The target is an archaeal Hsp20/alpha crystallin family protein, one of the small heat shock chaperones.

Target sequence: MAFWFGVWRDIDREMRELRRRLRKTLQEISRAVEAEVPVSELMRPLVDIYETPEEVIVVAELPGVRKEDIKIEATEDTLEIRADVKREEEVREEDYYRRERYYKGFYRRIRLPTAVRPEGAKATYRDGVLKIRLPKAVAEKKHRIQVE

Starting binder, a 66-residue minibinder: PSYPERLFRGFYDTAREVARENGISYEEMENIIQHPNIDDLSLREKAILEQFLKRYLAIVDYIAAQ

Predicted structure:
Amino acid sequence: MAFWFGVWRDIDREMRELRRRLRKTLQEISRAVEAEVPVSELMRPLVDIYETPEEVIVVAELPGVRKEDIKIEATEDTLEIRADVKREEEVREEDYYRRERYYKGFYRRIRLPTAVRPEGAKATYRDGVLKIRLPKAVAEKKHRIQVE
Amino acid sequence: PSYPERLFRGFYDTAREVARENGISYEEMENIIQHPNIDDLSLREKAILEQFLKRYLAIVDYIAAQ
Repeated sequence: MAFWFGVWRDIDREMRELRRRLRKTLQEISRAVEAEVPVSELMRPLVDIYETPEEVIVVAELPGVRKEDIKIEATEDTLEIRADVKREEEVREEDYYRRERYYKGFYRRIRLPTAVRPEGAKATYRDGVLKIRLPKAVAEKKHRIQVE
Repeated sequence: PSYPERLFRGFYDTAREVARENGISYEEMENIIQHPNIDDLSLREKAILEQFLKRYLAIVDYIAAQ
């Protein structure tokens, strides 16, 4: 959302328009945010990142999620992973001796080591491990350097 | 001060405050606010933008009621 505070010639009209745009944008963003578990209730997954000449590879441990509940969003230089976990066991609070799984899912935002093409990305999830292959925007070339 | 001046001050103060609370720079906050397409924002960025919009709209409503 871009806001421009230029010269206003009809202040009442401009104020009504500003308020309308703010309300509309807030409605849209609130719907998107309301569908998600708050990030404060999410755990940071363990992640490895490595490269081949053509790809950036991201491996994330996401135990206990369903594949369809994994959301992956990428830009040229960032990767965002989110996965909610629904636990089916019905345990009364007083029956816990120890409870360490307070989190309701996983969230990780990652800056990528080089620019990628998100539209070519592929992901697999198996045995609690998510693997994401991100094609590099420019394939690397190695140059042999001469010592003189 | 005029409505544009009060709106700009409110915008700047709110953006700076939200940026501080979320551990991002003012420049990053401004990029989120000025992003042309909400759908391209990450979930974290959407939450930050929501926080900003809620506070700024309250300021704008207050100014309009004067």

The starting site runs along the target's N-terminal helical stretch, where hydrophobic residues such as M15, L18, L22, L26 and I29 lie beside the charged R19 and R23. The binder meets it with its first and third helices. All structures and changes in binding here come from computation, not measurement. Each mutant is compared with the baseline, the best design so far.

## Mutant 1: L7F

If L7F is made, the binder is predicted to bind about equally well. In helix 1, L7 touches target F5, W8, M15 and L18, and phenylalanine keeps all but F5. The binder settles differently, bringing its P4 against target W8 and its I33 into a backbone hydrogen bond with target W4. Either hydrophobic side chain seems to suit this patch. L7 stays.

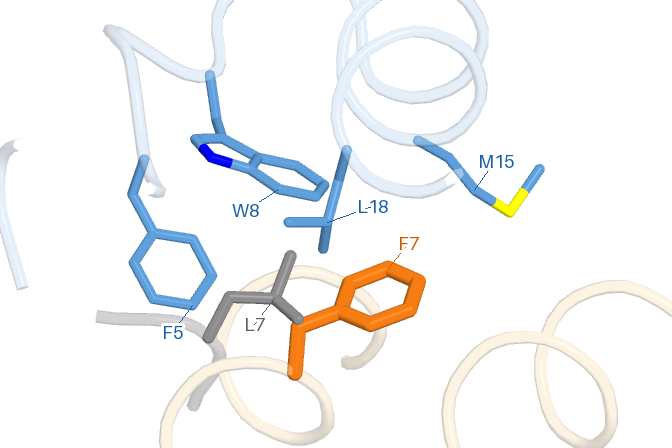
L7F beside target F5, W8, M15 and L18, with the old side chain gray, the new one orange and target residues blue. Here and below, any dashes link polar atoms that lie close in one sampled model; the text follows the consensus of the predictions, so the two can differ.

## Mutant 2: V60M

Under V60M, predicted affinity holds roughly steady. The longer side chain in helix 3 keeps target L18 and R19 and trades L22 for M15. As the binder repositions, helix 3 adds contacts with target L22 and L26, while binder L7 loses target F5, W8 and L18. Gains and losses may cancel, and V60 stays.

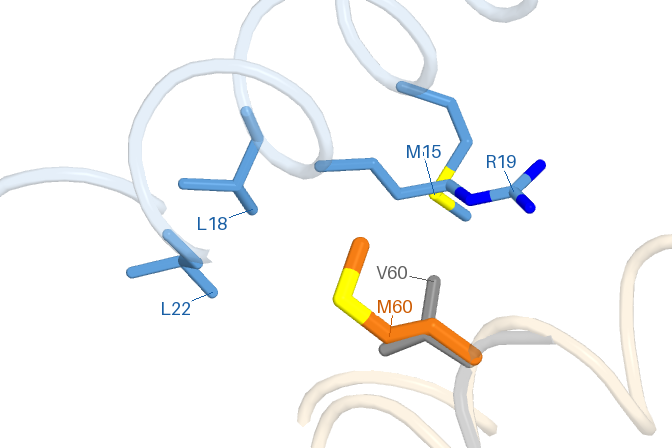
V60M near target M15, L18, R19 and L22, with the old binder overlaid on the new pose.

## Mutant 3: D61Y

The modelled outcome of D61Y is a large loss of binding. D61, in helix 3, forms salt bridges with target R19 and R23, whereas the mutant cannot be placed reliably on the target. A bulky, neutral ring probably cannot replace a carboxylate beside these arginines. D61 stays.

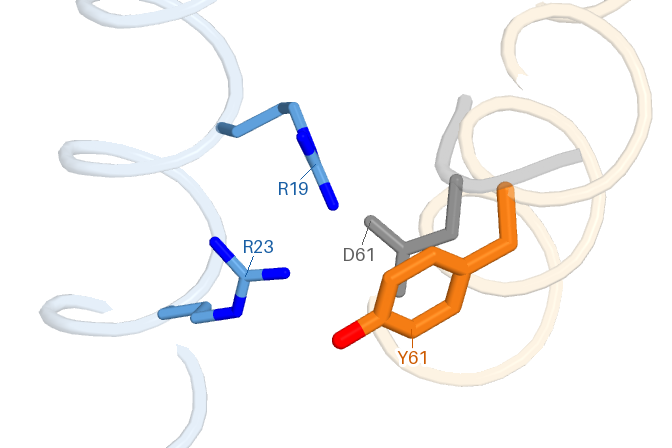
D61Y near target R19 and R23, with the mutant overlaid on the earlier pose.

## Mutant 4: S42W

The expected effect of S42W on affinity is beneficial. S42, in the loop before helix 3, has no consistent partner, but tryptophan reaches K71 and I72 on a target strand. The binder moves, and its K46 gains a salt bridge with target E36, though it also nears the positive K71. Binder I33 gains a backbone hydrogen bond with target W4. The large ring likely helps by covering surface that serine cannot reach. This mutant becomes the baseline.

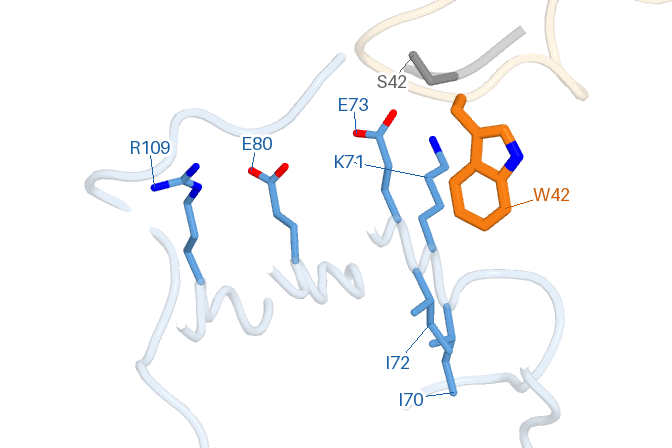
S42W with target I70, K71, I72, E73, E80 and R109.

## Mutant 5: A47I/E50R/Y56H

For A47I/E50R/Y56H, the predicted verdict is a greatly improved binder. All three sit in helix 3. I47 reaches target V33, which alanine did not steadily touch. R50 still lies against target I29 and S30, without the glutamate's hydrogen bond to S30, and H56 keeps target L22 but gives up F5.

Elsewhere, binder L41 gains a backbone hydrogen bond with target K71, L43 meets target V33, and R44 pairs with target E80, while binder F11 leaves the target's N-terminus. Closer seating around the loop may explain the gain, but no single mutation can be credited. All three join W42 in the baseline.

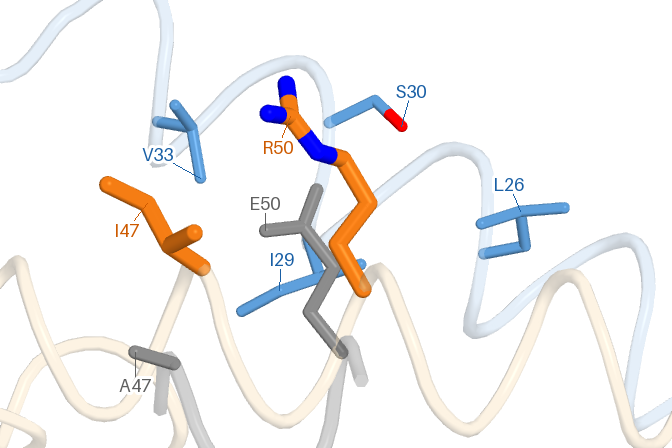
E50R and A47I with target L26, I29, S30 and V33.

## Mutant 6: Y3A/L43W/L53K

Y3A/L43W/L53K is computed to give much weaker binding. A3 still touches target I11. W43 leaves target V33 and E36 for V39, L42, R82 and Y107, with a backbone hydrogen bond to E80. K53 puts a charge against target L22, T25 and L26. Binder R44 loses its salt bridges with target E73 and E80, and W42 loses target I72. Both bulk at 43 and charge at 53 are plausible causes. The baseline stands.

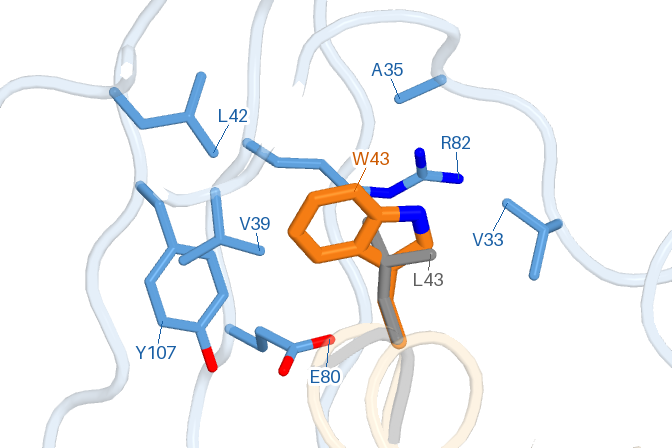
L43W among target V33, V39, L42, E80, R82 and Y107, with the old binder overlaid on the new pose.

## Mutant 7: D40E/K46T/L53N

If D40E/K46T/L53N is made, the binder is expected to bind far worse. In the baseline, loop residue D40 only grazes target E68 and K71, K46 pairs with target E36, and L53 covers target T25 and L26. The mutant has no dependable placement. Losing the charge at 46 or the hydrophobic cover at 53 could be responsible. None of the mutations is kept.

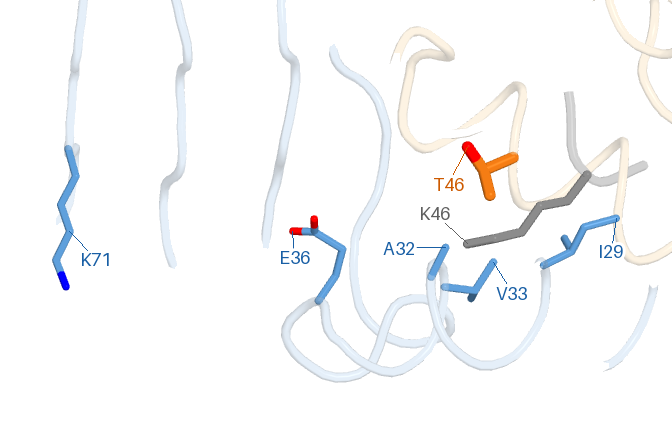
K46T with target I29, A32, V33, E36 and K71.

## Mutant 8: E45Q

Under E45Q, predicted affinity goes down. E45, early in helix 3, sits close to the like charge of target E73, and glutamine hardly contacts that residue. Removing a repulsion would ordinarily help, so the contacts do not explain this result. E45 stays.

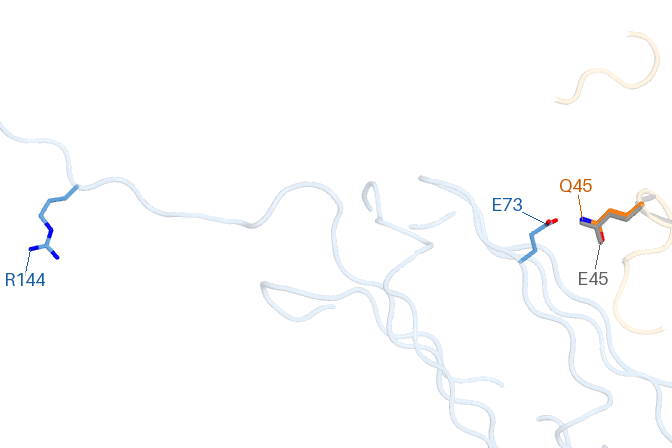
E45Q with target E73 and R144.

## Mutant 9: K46Y/L53V/A64K

The computed outcome of K46Y/L53V/A64K is a large loss of binding, with no trustworthy model of the complex. Tyrosine removes the charge that pairs with target E36, valine shortens the side chain facing target T25 and L26, and lysine brings a positive charge to where A64 touches target R19. Any of these could contribute, and the baseline is unchanged.

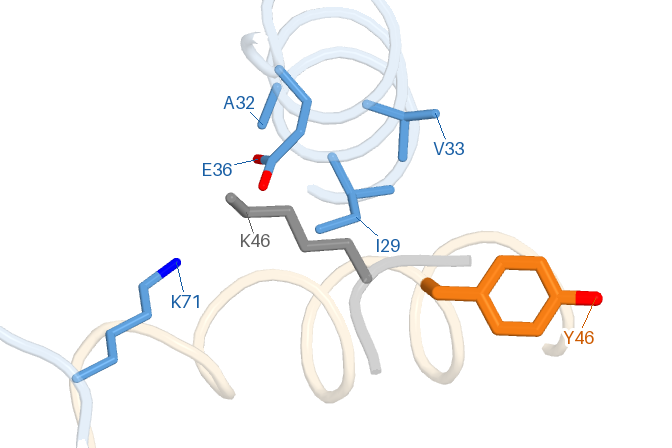
K46Y near target I29, A32, V33, E36 and K71, with the mutant overlaid on the earlier pose.

## Mutant 10: K46E

The expected effect of K46E on affinity is strongly detrimental. K46 lays its aliphatic stem against target I29 and A32 and its amine near E36, and with glutamate the binder finds no reliable position. Charge reversal likely turns attraction to target E36 into repulsion, outweighing any relief near target K71. This also makes position 46 a suspect in mutants 7 and 9. K46 stays.

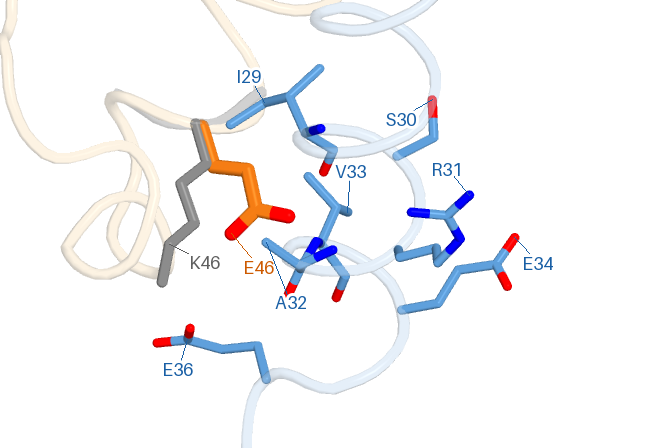
K46E near target I29, A32, V33 and E36, with the mutant overlaid on the earlier pose.

## Mutant 11: L41D/L43R/R44H

For L41D/L43R/R44H, the predicted verdict is a badly impaired binder. D41 loses the backbone hydrogen bond with target K71. R43 touches target V33, E36 and P38 and hydrogen bonds to the backbone of V33 and E36. H44 only brushes target E80, where arginine formed salt bridges with E73 and E80. The new bonds apparently cannot repay what is lost around the loop. The baseline stands.

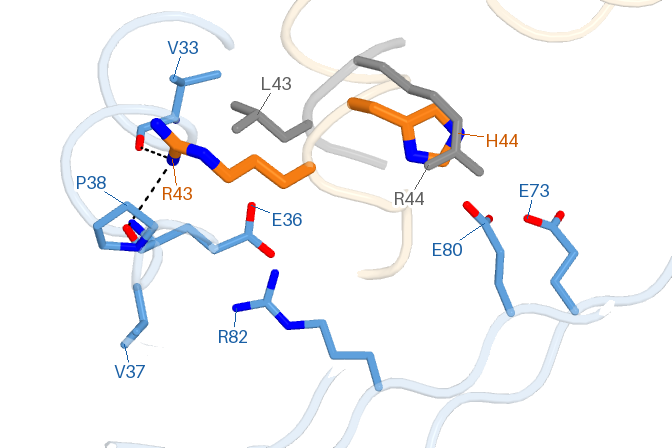
L43R and R44H with target V33, E36, P38, E73, E80 and R82.

## Mutant 12: Y3F/L43I/L57T

Y3F/L43I/L57T is computed to give much weaker binding. F3 keeps target I11 and adds M15, and I43 keeps target V33 and E36. T57, however, scarcely reaches target L22 and R23, which leucine covered. Binder I38 also loses target E28, and R44 loses target E73. The smaller, polar residue at 57 is a plausible cause, though it is not tested alone. None is kept.

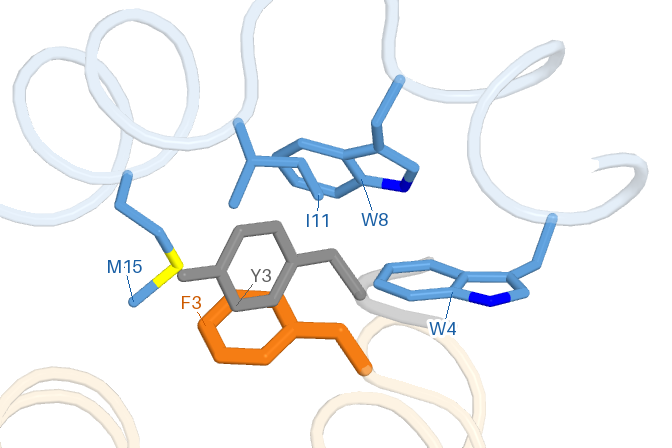
Y3F with target W4, W8, I11 and M15.

## Mutant 13: L43E

If L43E is made, the binder is predicted to bind far worse. Leucine rests against target V33 and E36. Glutamate gains a salt bridge with target R82, but leaves V33 and sits near the negative E36. Lost hydrophobic contact and charge repulsion probably outweigh the new pair. L43 stays.

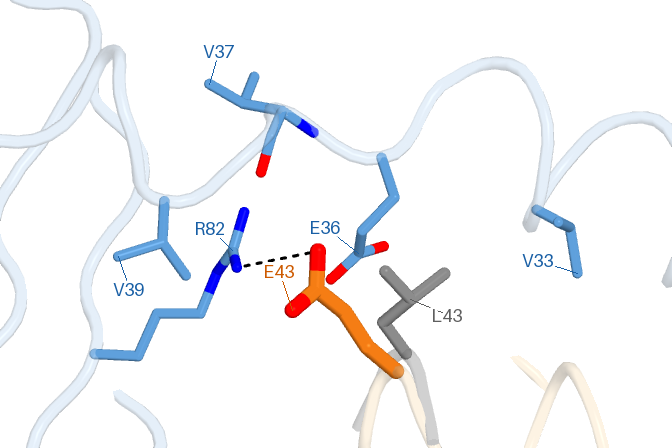
L43E with target V33, E36, V37, V39 and R82.

## Mutant 14: W42S/R50A/H56Y

Under W42S/R50A/H56Y, modelled affinity goes down sharply. In the baseline, W42 spreads across target K71, I72, E73, E80, I81 and R82, while serine only skims E73. A50 retains little contact, and Y56 touches target L22 as histidine did. Binder D39 and L41 lose their backbone hydrogen bonds with target K71, and R44 loses target E73, although contacts form at the target's N-terminus. This fits the value of W42 seen in mutant 4, but the other mutations may contribute. The baseline stands.

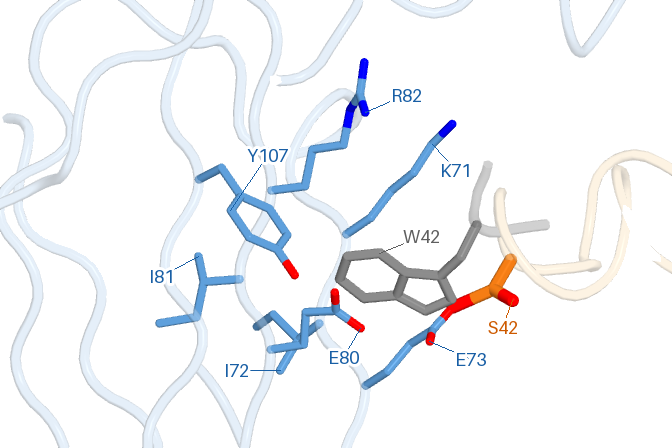
W42S with target K71, I72, E73, E80, I81, R82 and Y107.

## Mutant 15: R44F

The predicted outcome of R44F is a large loss of binding. Phenylalanine gives up the salt bridges with target E73 and E80 for contact with E80, Y107 and R109 and a backbone hydrogen bond to Y107. The binder is displaced, and its D39 and L41 lose their hydrogen bonds with target K71. The arginine's charge appears to help hold the loop against the strands. R44 stays.

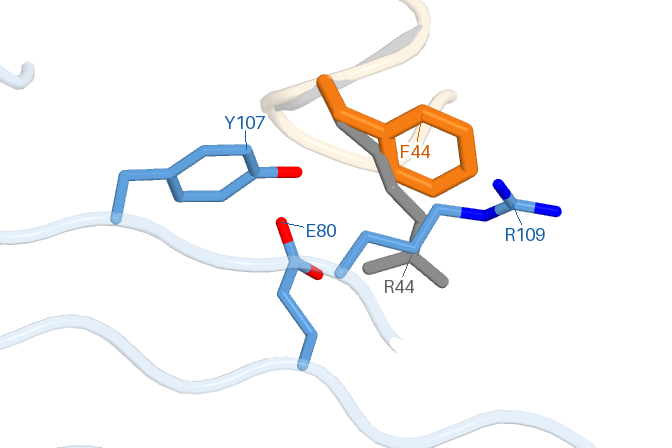
R44F with target E80, Y107 and R109, with the old binder overlaid on the new pose.

## Mutant 16: Y3F

Little effect on affinity is expected from Y3F. Both rings touch target I11 from helix 1, so the hydroxyl seems dispensable. The loss in mutant 12 therefore more likely comes from L43I, L57T or both. Y3 stays.

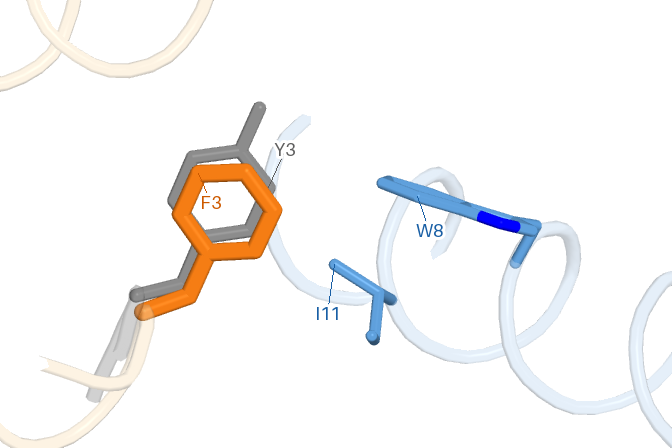
Y3F with target W8 and I11.

## Mutant 17: L7E/L41A/R44M

For L7E/L41A/R44M, the computed verdict is a badly impaired binder, with no credible placement on the target. Glutamate brings charge to where leucine met target M15 and L18, alanine trims the residue whose backbone bonds to target K71, and methionine cannot form salt bridges with target E73 and E80. Their shares cannot be separated, and none is kept.

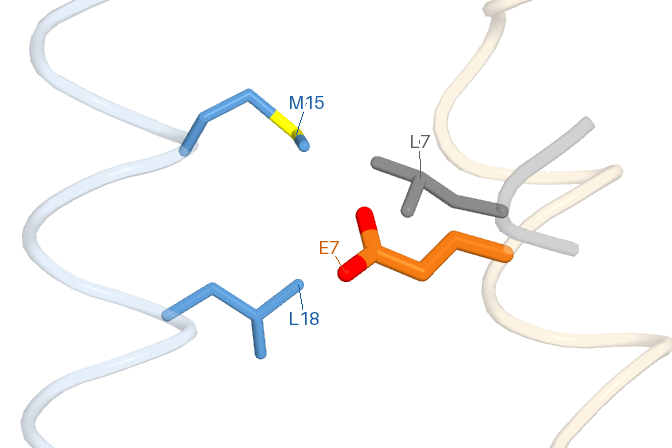
L7E near target M15 and L18, with the mutant overlaid on the earlier pose.

## The design and its target

The best design is mutant 5, carrying S42W/A47I/E50R/Y56H. It is predicted to bind far better than the starting binder, and its interface is modelled with confidence.

Final sequence: PSYPERLFRGFYDTAREVARENGISYEEMENIIQHPNIDDLWLREKIILRQFLKRHLAIVDYIAAQ

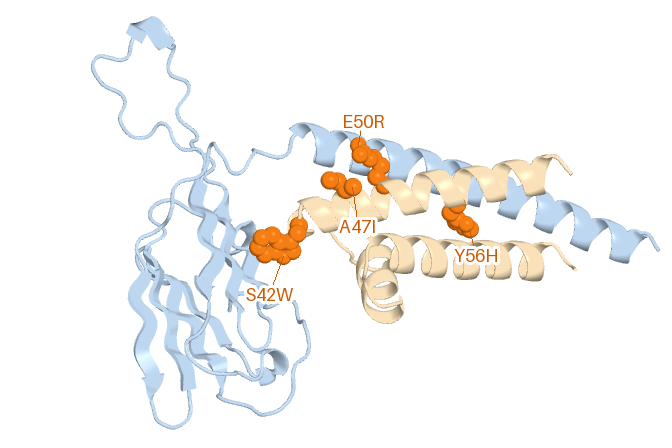
The final complex, with the target pale blue, the binder pale orange and side chains that differ from the start as orange spheres.

The predictions favor a binder that follows the target's helical stretch and also grips the neighboring strands. At binder position 42 they favor tryptophan, lying across target K71 to E73 and E80 to R82, with the nearby loop backbone hydrogen bonded to K71. They also favor complementary charges: R44 for target E73 and E80, K46 for target E36, and D61 for target R19 and R23. E45 is preferred to glutamine for reasons that remain unclear.

Along helix 3, the favored design has leucine at 43 against target V33, and leucines at 53 and 57 over the surface from target L22 to L26, although the evidence for those two comes only from combined mutations. I47, R50 and H56 are likewise supported as a group. Positions 3, 7 and 60 tolerate the hydrophobic alternatives tried.

The changes to avoid, on these predictions, are shrinking W42, putting an acid at 43 or 46, and trading the salt bridges at 44 or 61 for aromatic rings, even where the replacement finds new contacts of its own.